Interface edits to a nanobody against PurS

The nanobody covers a helix and a neighbouring strand on PurS, a subunit of phosphoribosylformylglycinamidine synthase from Alphaproteobacteria. This surface mixes hydrophobic patches with charged side chains. Every structure here is modelled, and every effect on binding comes from a computed interface score rather than an experiment.

Target sequence: MTIDVIIDIFPKKEVLNPETEAVKKTLSNLGYKNIDELVLSKQIKLSFKNLNEEDCIYQSKLMCDQILVNTNIQDYEISLLKKD

Starting nanobody: QVQLVESGGGLVQAGGSLKVSCAASGRTGPLLMMAWFRQAPGKEREFVSGIGLKGDTKYADSVKGRFTISRDNTKNTVSLQMDSLKPEDTAVYYCAASEKLSPHIDRPESYAYWGQGTQVTVSS

Computed backbone of the complex, before any changes:
Amino acid sequence: MTIDVIIDIFPKKEVLNPETEAVKKTLSNLGYKNIDELVLSKQIKLSFKNLNEEDCIYQSKLMCDQILVNTNIQDYEISLLKKD
Amino acid sequence: QVQLVESGGGLVQAGGSLKVSCAASGRTGPLLMMAWFRQAPGKEREFVSGIGLKGDTKYADSVKGRFTISRDNTKNTVSLQMDSLKPEDTAVYYCAASEKLSPHIDRPESYAYWGQGTQVTVSS
């Protein structure tokens, strides 16, 4: 049995992101003038075996804090992938 | 599809105690963070206390040592025990919950689900 976790990683609003600024400039030059906000983000999907949901979330948080996220310039959100 | 219902508010004398509770229903996955916020007339909503999935807690400085948050993960119920109440604690207390874990347990934008609030009034 596996449990899937989604980690969304995105720049902090207060920190300038050069890739985002480059994309925004290019879109503006191409004539796209009505964009209010552009956010470039990364998603990581983890599949865990033989671990309960609480521990999957907690281990994912530790991974974010240790390696997956640069917490000086990025934020993250962790969720379980829902099955309907 | 998560619905939050607060209960337990009321009128209490200064120095007294009160417990507010919040029950979550209708969800299909676990609530990873739950919190209490409060709003007094004419003021912005402020963080009171929050609790994560593993029972880790955070408190606003103004309530530390007087308030205790707890949760029952099997019932998705969060409670706030409020002791040594002061008139300044008078507010509508809102339960909040999220299906996402965020490092910002004390920010309202971290929470997708909100209850309707329960009034707590502390008289002198």
């Amino acid at each position: 049995m596996t449990i899937d976790v989604i980690i969304d990683i995105f720049p902090k609003k207060e920190v300038l992101n050069p890739e985002t600024e480059a994309v925004k400039k290019t879109l503006s030059n191409l004539g796209y003038k009505n964009i209010d906000e552009l956010v470039l983000s990364k998603q990581i999907k983890l599949s865990f075996k033989n671990l309960n949901e609480e521990d999957c979330i907690y281990q994912s948080k530790l991974m974010c804090d240790q390696i997956l996220v640069n917490t000086n310039i990025q934020d993250y959100e962790i969720s379980l992938l829902k099955k309907d | 599809q998560v619905q939050l219902v607060e209960s337990g508010g009321g009128l209490v004398q200064a120095g007294g105690s009160l417990k507010v509770s919040c029950a979550a229903s209708g969800r299909t996955g676990p609530l990873l963070m739950m919190a209490w916020f409060r709003q007094a007339p004419g003021k912005e909503r402020e963080f009171v206390s929050g609790i994560g999935l593993k029972g880790d807690t955070k408190y606003a400085d103004s309530v530390k040592g007087r308030f205790t948050i707890s949760r029952d993960n099997t019932k998705n119920t969060v409670s706030l025990q409020m002791d040594s109440l002061k008139p300044e604690d008078t507010a509508v207390y809102y339960c909040a919950a999220s299906e996402k874990l965020s490092p910002h347990i004390d920010r309202p934008e971290s929470y997708a689900y909100w209850g309707q609030g329960t009034q707590v009034t502390v008289s002198s």

Numbering is sequential along each chain and follows no antibody scheme. At the start, the binder's CDR1 rests on target I57 and L80, and CDR2 meets the helix at E54, D55 and Y58. CDR3 runs along the strand from D75 to I78 and also reaches the helix. Each step edits the binder and is compared with the template, the best design up to that point.

Step 1, K54R/P103W, is predicted to weaken binding. In CDR2, R54 keeps the lysine's packing and its salt bridge to target D55, and adds a salt bridge to target E54 and a backbone hydrogen bond to Y58. In CDR3, W103 still packs on target Y76, pairs with its backbone and reaches T71. These richer contacts do not explain the loss, and neither edit is kept.

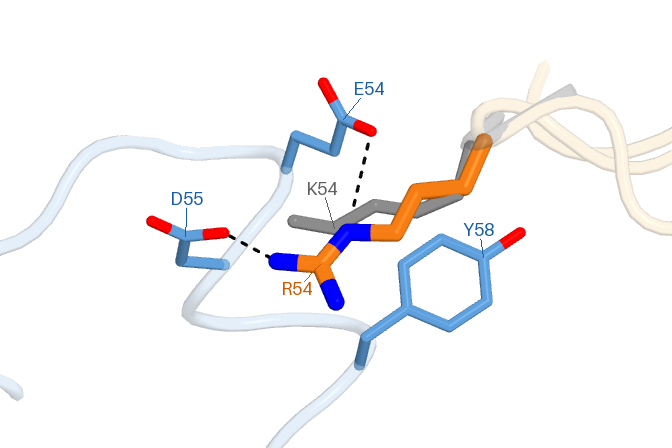
Binder K54R with target E54, D55 and Y58, showing the old side chain in gray, the new one in orange and the target's residues in blue. The close-ups each come from a single predicted structure, whose polar contacts are dashed; the discussion ignores those that don't recur across predictions.

In step 2, L53Y/K100L is far inferior by the score, and no reliable bound structure emerges. In the template, L53 of CDR2 packs on target E54, while K100 of CDR3 forms a salt bridge with target E77. The pair adds bulk at the helix and removes a charge at the strand, but their effects cannot be separated.

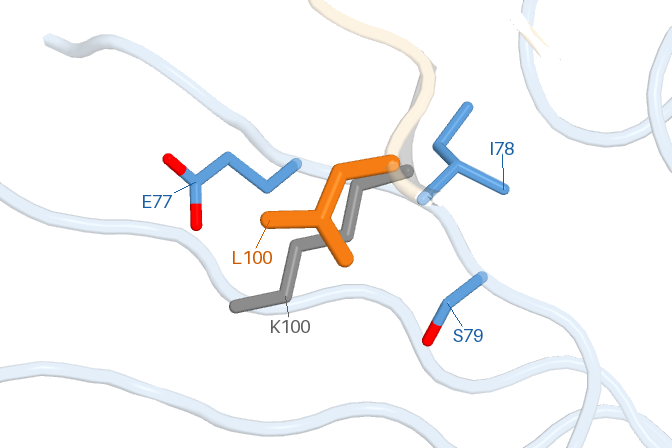
Binder K100L with target E77, I78 and S79.

Step 3 tries K100F/P103V, which is predicted to weaken binding greatly. The model cannot place this variant with confidence either. Phenylalanine has no charge to offer target E77, and valine replaces the proline ring that lay on Y76. Either change could be responsible.

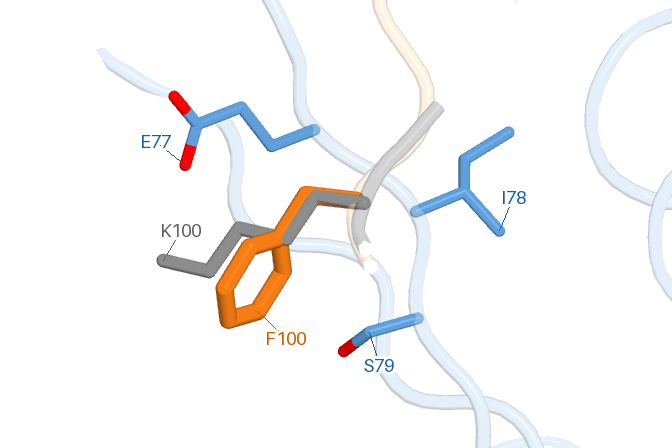
Binder K100F, with the variant laid onto the earlier design's pose, beside target E77, I78 and S79.

K100R/P103V, in step 4, is inferior by the score. R100 preserves the salt bridge to target E77 and extends another to D8, while V103 packs on Y76 as proline did. With the same valine present, arginine appears better tolerated than phenylalanine, yet its extra ion pair does not lift this variant above the template.

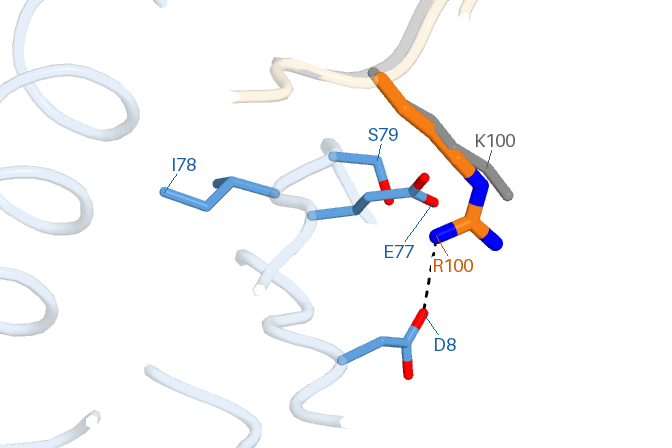
Binder K100R with target D8, E77, I78 and S79.

For L32D/K54Y in step 5, predicted binding is much weaker, and the placement on the target is uncertain. The pair puts a carboxylate where L32 of CDR1 packed on hydrophobic target I57, and removes the binder's salt bridge to D55. Burying a charge against isoleucine would be costly, although this step does not isolate that effect.

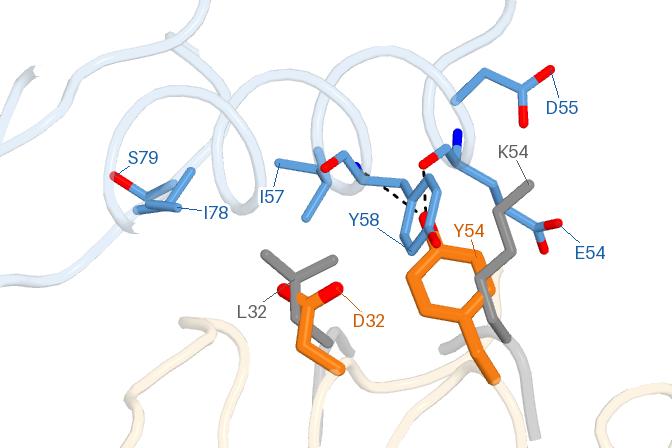
Binder K54Y and L32D with target E54, D55, I57, Y58, I78 and S79.

Step 6 introduces E99K/P103G, both in CDR3, and is predicted to weaken binding. Reversing the charge at position 99 breaks the salt bridge to target K82, leaving K99 only grazing I78 and S79. Glycine gives up most of the proline's contact with target Y76 and may loosen the loop. The starting design remains the template.

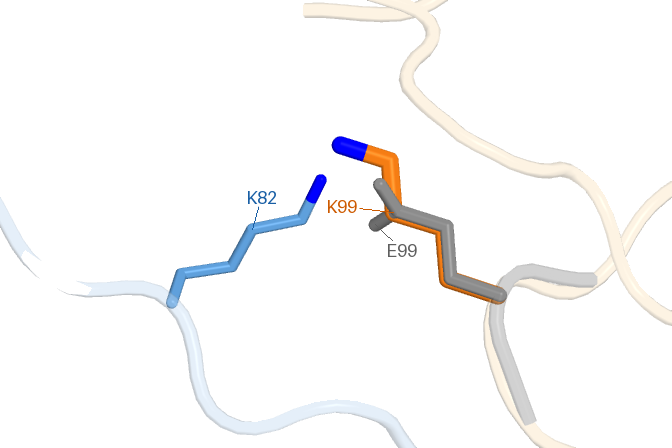
Binder E99K with target K82.

Step 7, D56E/P103S, is predicted to strengthen binding. Binder D56 in CDR2 had no steady partner, whereas the longer E56 packs on target Y58 and hydrogen bonds to it. Where proline only packed on target Y76, S103 also hydrogen bonds to D75 and to the backbone of Y76. Serine supplies a hydroxyl and a backbone NH, both absent from proline and both suited to a strand edge. Binder L53 and L101 also gain contacts with Y58, and H104 with target K12. Both edits enter the template, with the credit undivided.

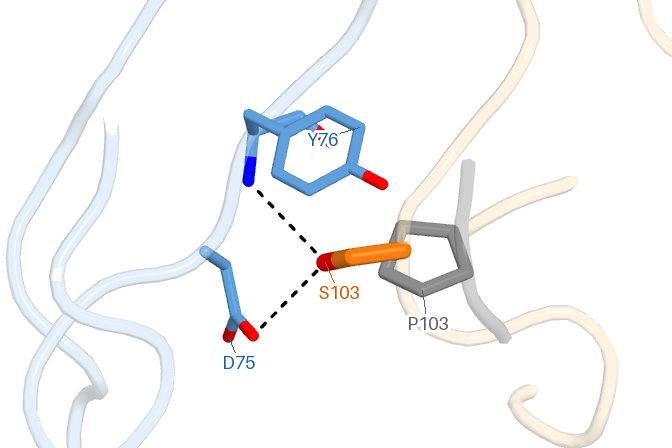
Binder P103S with target D75 and Y76.

In step 8, L101T/S103A is far inferior by the score and yields no dependable complex. In the template, L101 of CDR3 packs on target I57, Y58 and K61 while its backbone pairs with I78, so it ties the helix to the strand. Threonine shortens that hydrophobic link and alanine removes the hydroxyl at 103, so two anchors are plausibly disturbed at once.

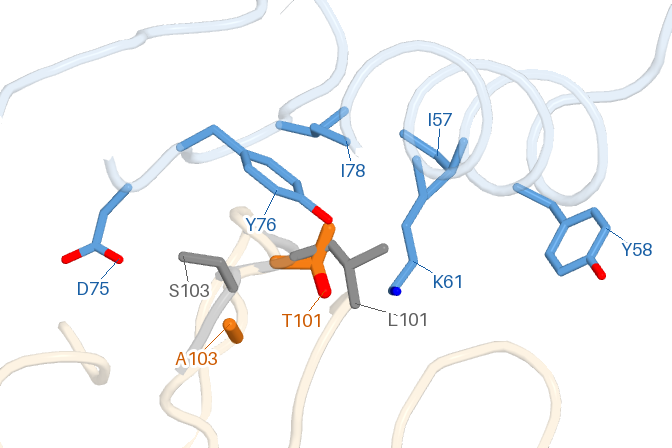
Binder L101T and S103A with target I57, Y58, K61, D75, Y76 and I78.

G52L/K54S, the CDR2 pair of step 9, is superior by the score. Glycine hardly reached target Y58, but L52 packs on K61, whose long aliphatic stem suits a leucine. S54 surrenders the salt bridge to target D55 and only brushes E54 and Y58. Binder L53 loses its hydrogen bond to Y58, and E56 leaves that tyrosine for a salt bridge with K61. The gain may come from this shift toward K61, and both edits are carried forward.

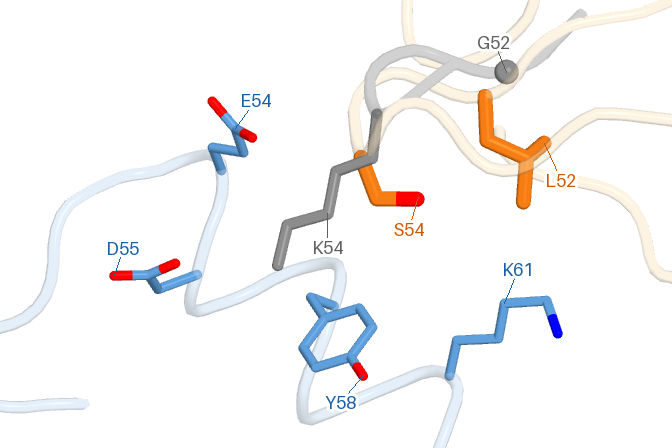
Binder K54S and G52L with target E54, D55, Y58 and K61.

Step 10 makes the single edit S103V, which is predicted to weaken binding sharply. Valine still packs on target Y76, but the hydrogen bonds to D75 and the Y76 backbone disappear. Binder L52 and E56 also lose hold of target K61. This suggests that the serine's polar contacts help to seat the whole nanobody, including CDR2.

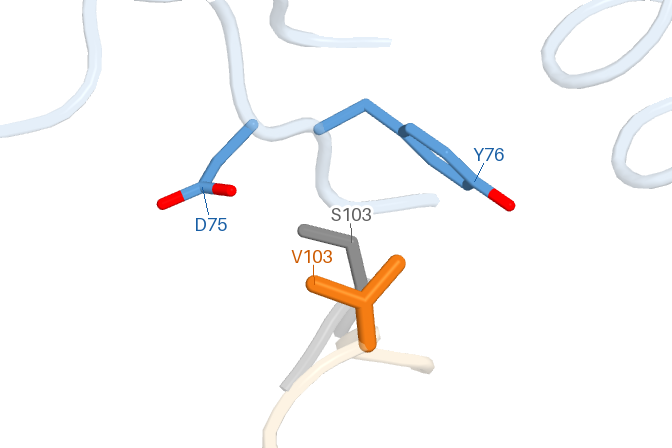
Binder S103V with target D75 and Y76.

With L32N/S102L in step 11, the design is far inferior by the score. N32 stays against target I57, and L102 in CDR3 packs on E77, which serine scarcely touched. Binder S54, K100 and L101 gain packing, but P30 loses target L80. A polar amide on isoleucine and a leucine beside a carboxylate are both plausible mismatches, and neither is tested alone.

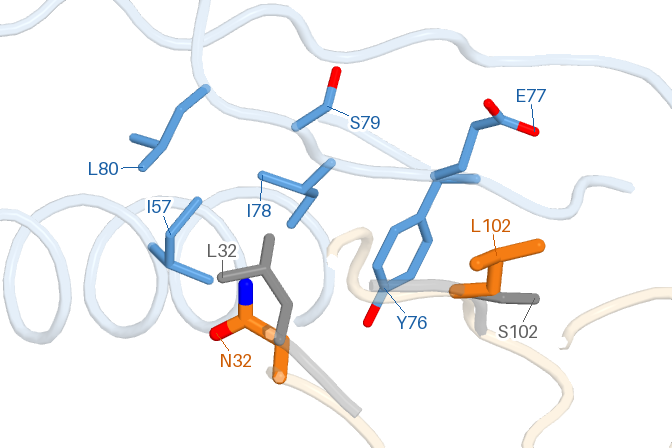
Binder L32N and S102L with target I57, Y76, E77, I78, S79 and L80.

Step 12, L53K/S103W, is predicted to weaken binding substantially. Despite its complementary charge, K53 makes only slight contact with target E54, on which leucine packed. W103 packs on target T71 and Y76 and keeps the backbone pairing, but lacks the serine's other hydrogen bonds. As with S103V, the CDR2 contacts to target K61 are lost.

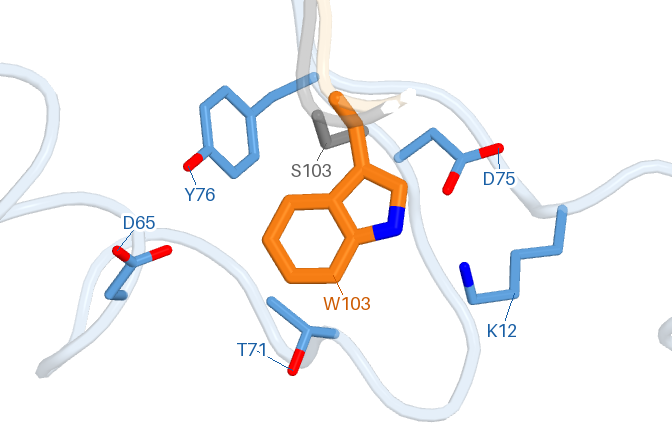
Binder S103W with target K12, D65, T71, D75 and Y76.

The L32V/S103A variant of step 13 is also far inferior by the score. V32 retains target I57 and adds L80, while A103 keeps only the packing on Y76. New contacts from binder L53, S54 and N73 to the helix do not compensate. The missing hydrogen bonds at 103 are a likely cause, given step 10, though a cost from V32 is not excluded.

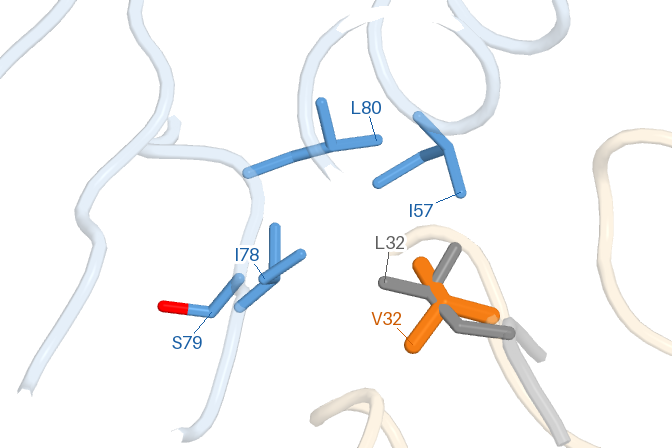
Binder L32V with target I57, I78, S79 and L80.

In step 14, S54Y alone is predicted to strengthen binding. Serine lay at the fringe of the helix, whereas tyrosine packs on target I57 and Y58, a hydrophobic and aromatic patch that suits its ring. Binder L53 gains I57, and framework N73 hydrogen bonds to target E54. Y54 joins the template. Its benefit here points toward L32D as the liability in step 5, although the surrounding residues have since changed.

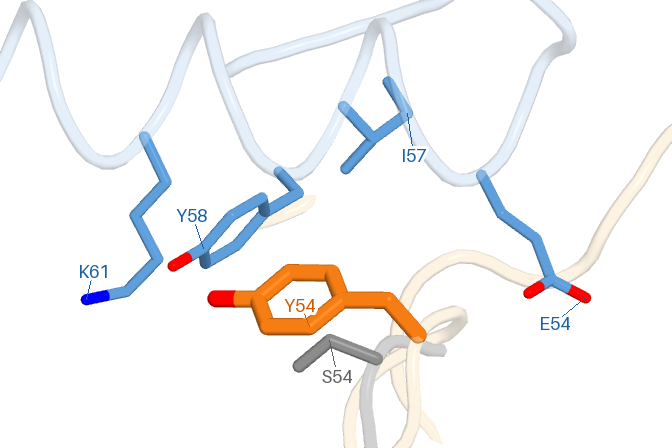
Binder S54Y with target E54, I57, Y58 and K61.

S103T, in step 15, is inferior by the score. Threonine preserves the hydrogen bonds to the backbone of target Y76, but packs on D75 instead of hydrogen bonding to it and no longer packs on Y76. Binder P30 picks up target E53. The added methyl group may keep the hydroxyl from facing D75, and serine is retained.

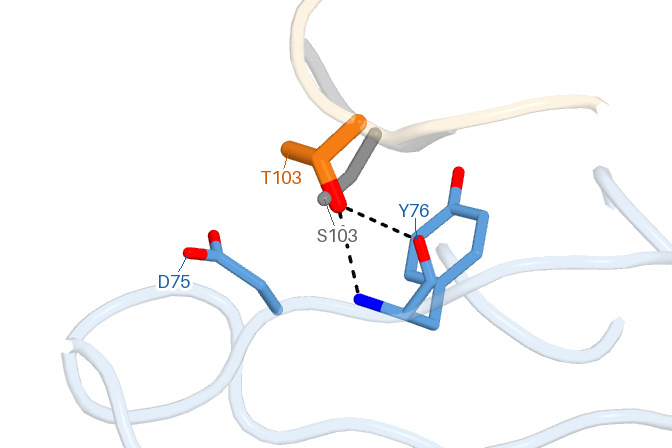
Binder S103T with target D75 and Y76.

Step 16, E99V/K100V, leaves predicted binding about the same. Binder E99 by now only skims target I78 and S79, and V99 does likewise. V100 exchanges the salt bridge to target E77 for packing on it, and P30 again reaches E53. The charge at 100 therefore seems dispensable in this setting, so its loss alone may not explain steps 2 and 3. The template is unchanged.

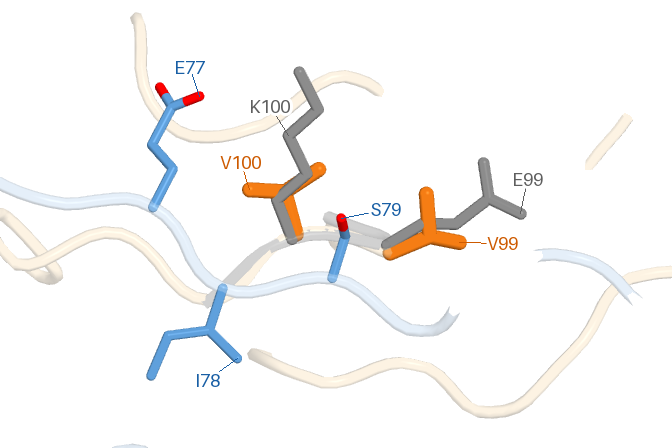
Binder K100V and E99V with target E77, I78 and S79.

The best design overall is that of step 14, which differs from the start by G52L/K54Y/D56E/P103S. It is far superior to the start by the score, and its interface is modelled with confidence.

Final nanobody: QVQLVESGGGLVQAGGSLKVSCAASGRTGPLLMMAWFRQAPGKEREFVSGILLYGETKYADSVKGRFTISRDNTKNTVSLQMDSLKPEDTAVYYCAASEKLSSHIDRPESYAYWGQGTQVTVSS

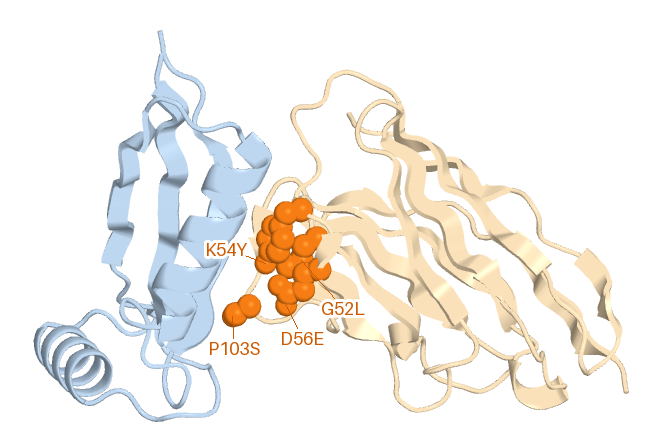
The whole final complex, with the target in pale blue, the binder in pale orange and the side chains that differ from the start as orange spheres.

The predictions favor a binder that holds both the strand and the helix. On the strand, they favor a small hydroxyl side chain at binder position 103, with serine bonding to target D75 and the Y76 backbone. Binder H104 also bonds to D75, and L101 pairs with the I78 backbone while packing on K61. On the helix, they favor an aromatic ring at binder position 54 against target I57 and Y58, and the combination of L52 and E56 around K61. Binder L32 and L53 are best kept as leucines on I57, although they and L101 were only replaced alongside other edits.

The changes to avoid are branched, bulky or hydroxyl-free replacements for S103 and, less certainly, polar or charged residues at binder positions 32, 53 and 101. Positions 99 and 100 tolerate a pair of valines, but variants with leucine or phenylalanine at 100 fare poorly. Added salt bridges do not reliably improve predicted binding, which appears to depend more on well-placed hydrogen bonds at the strand and hydrophobic cover on the helix.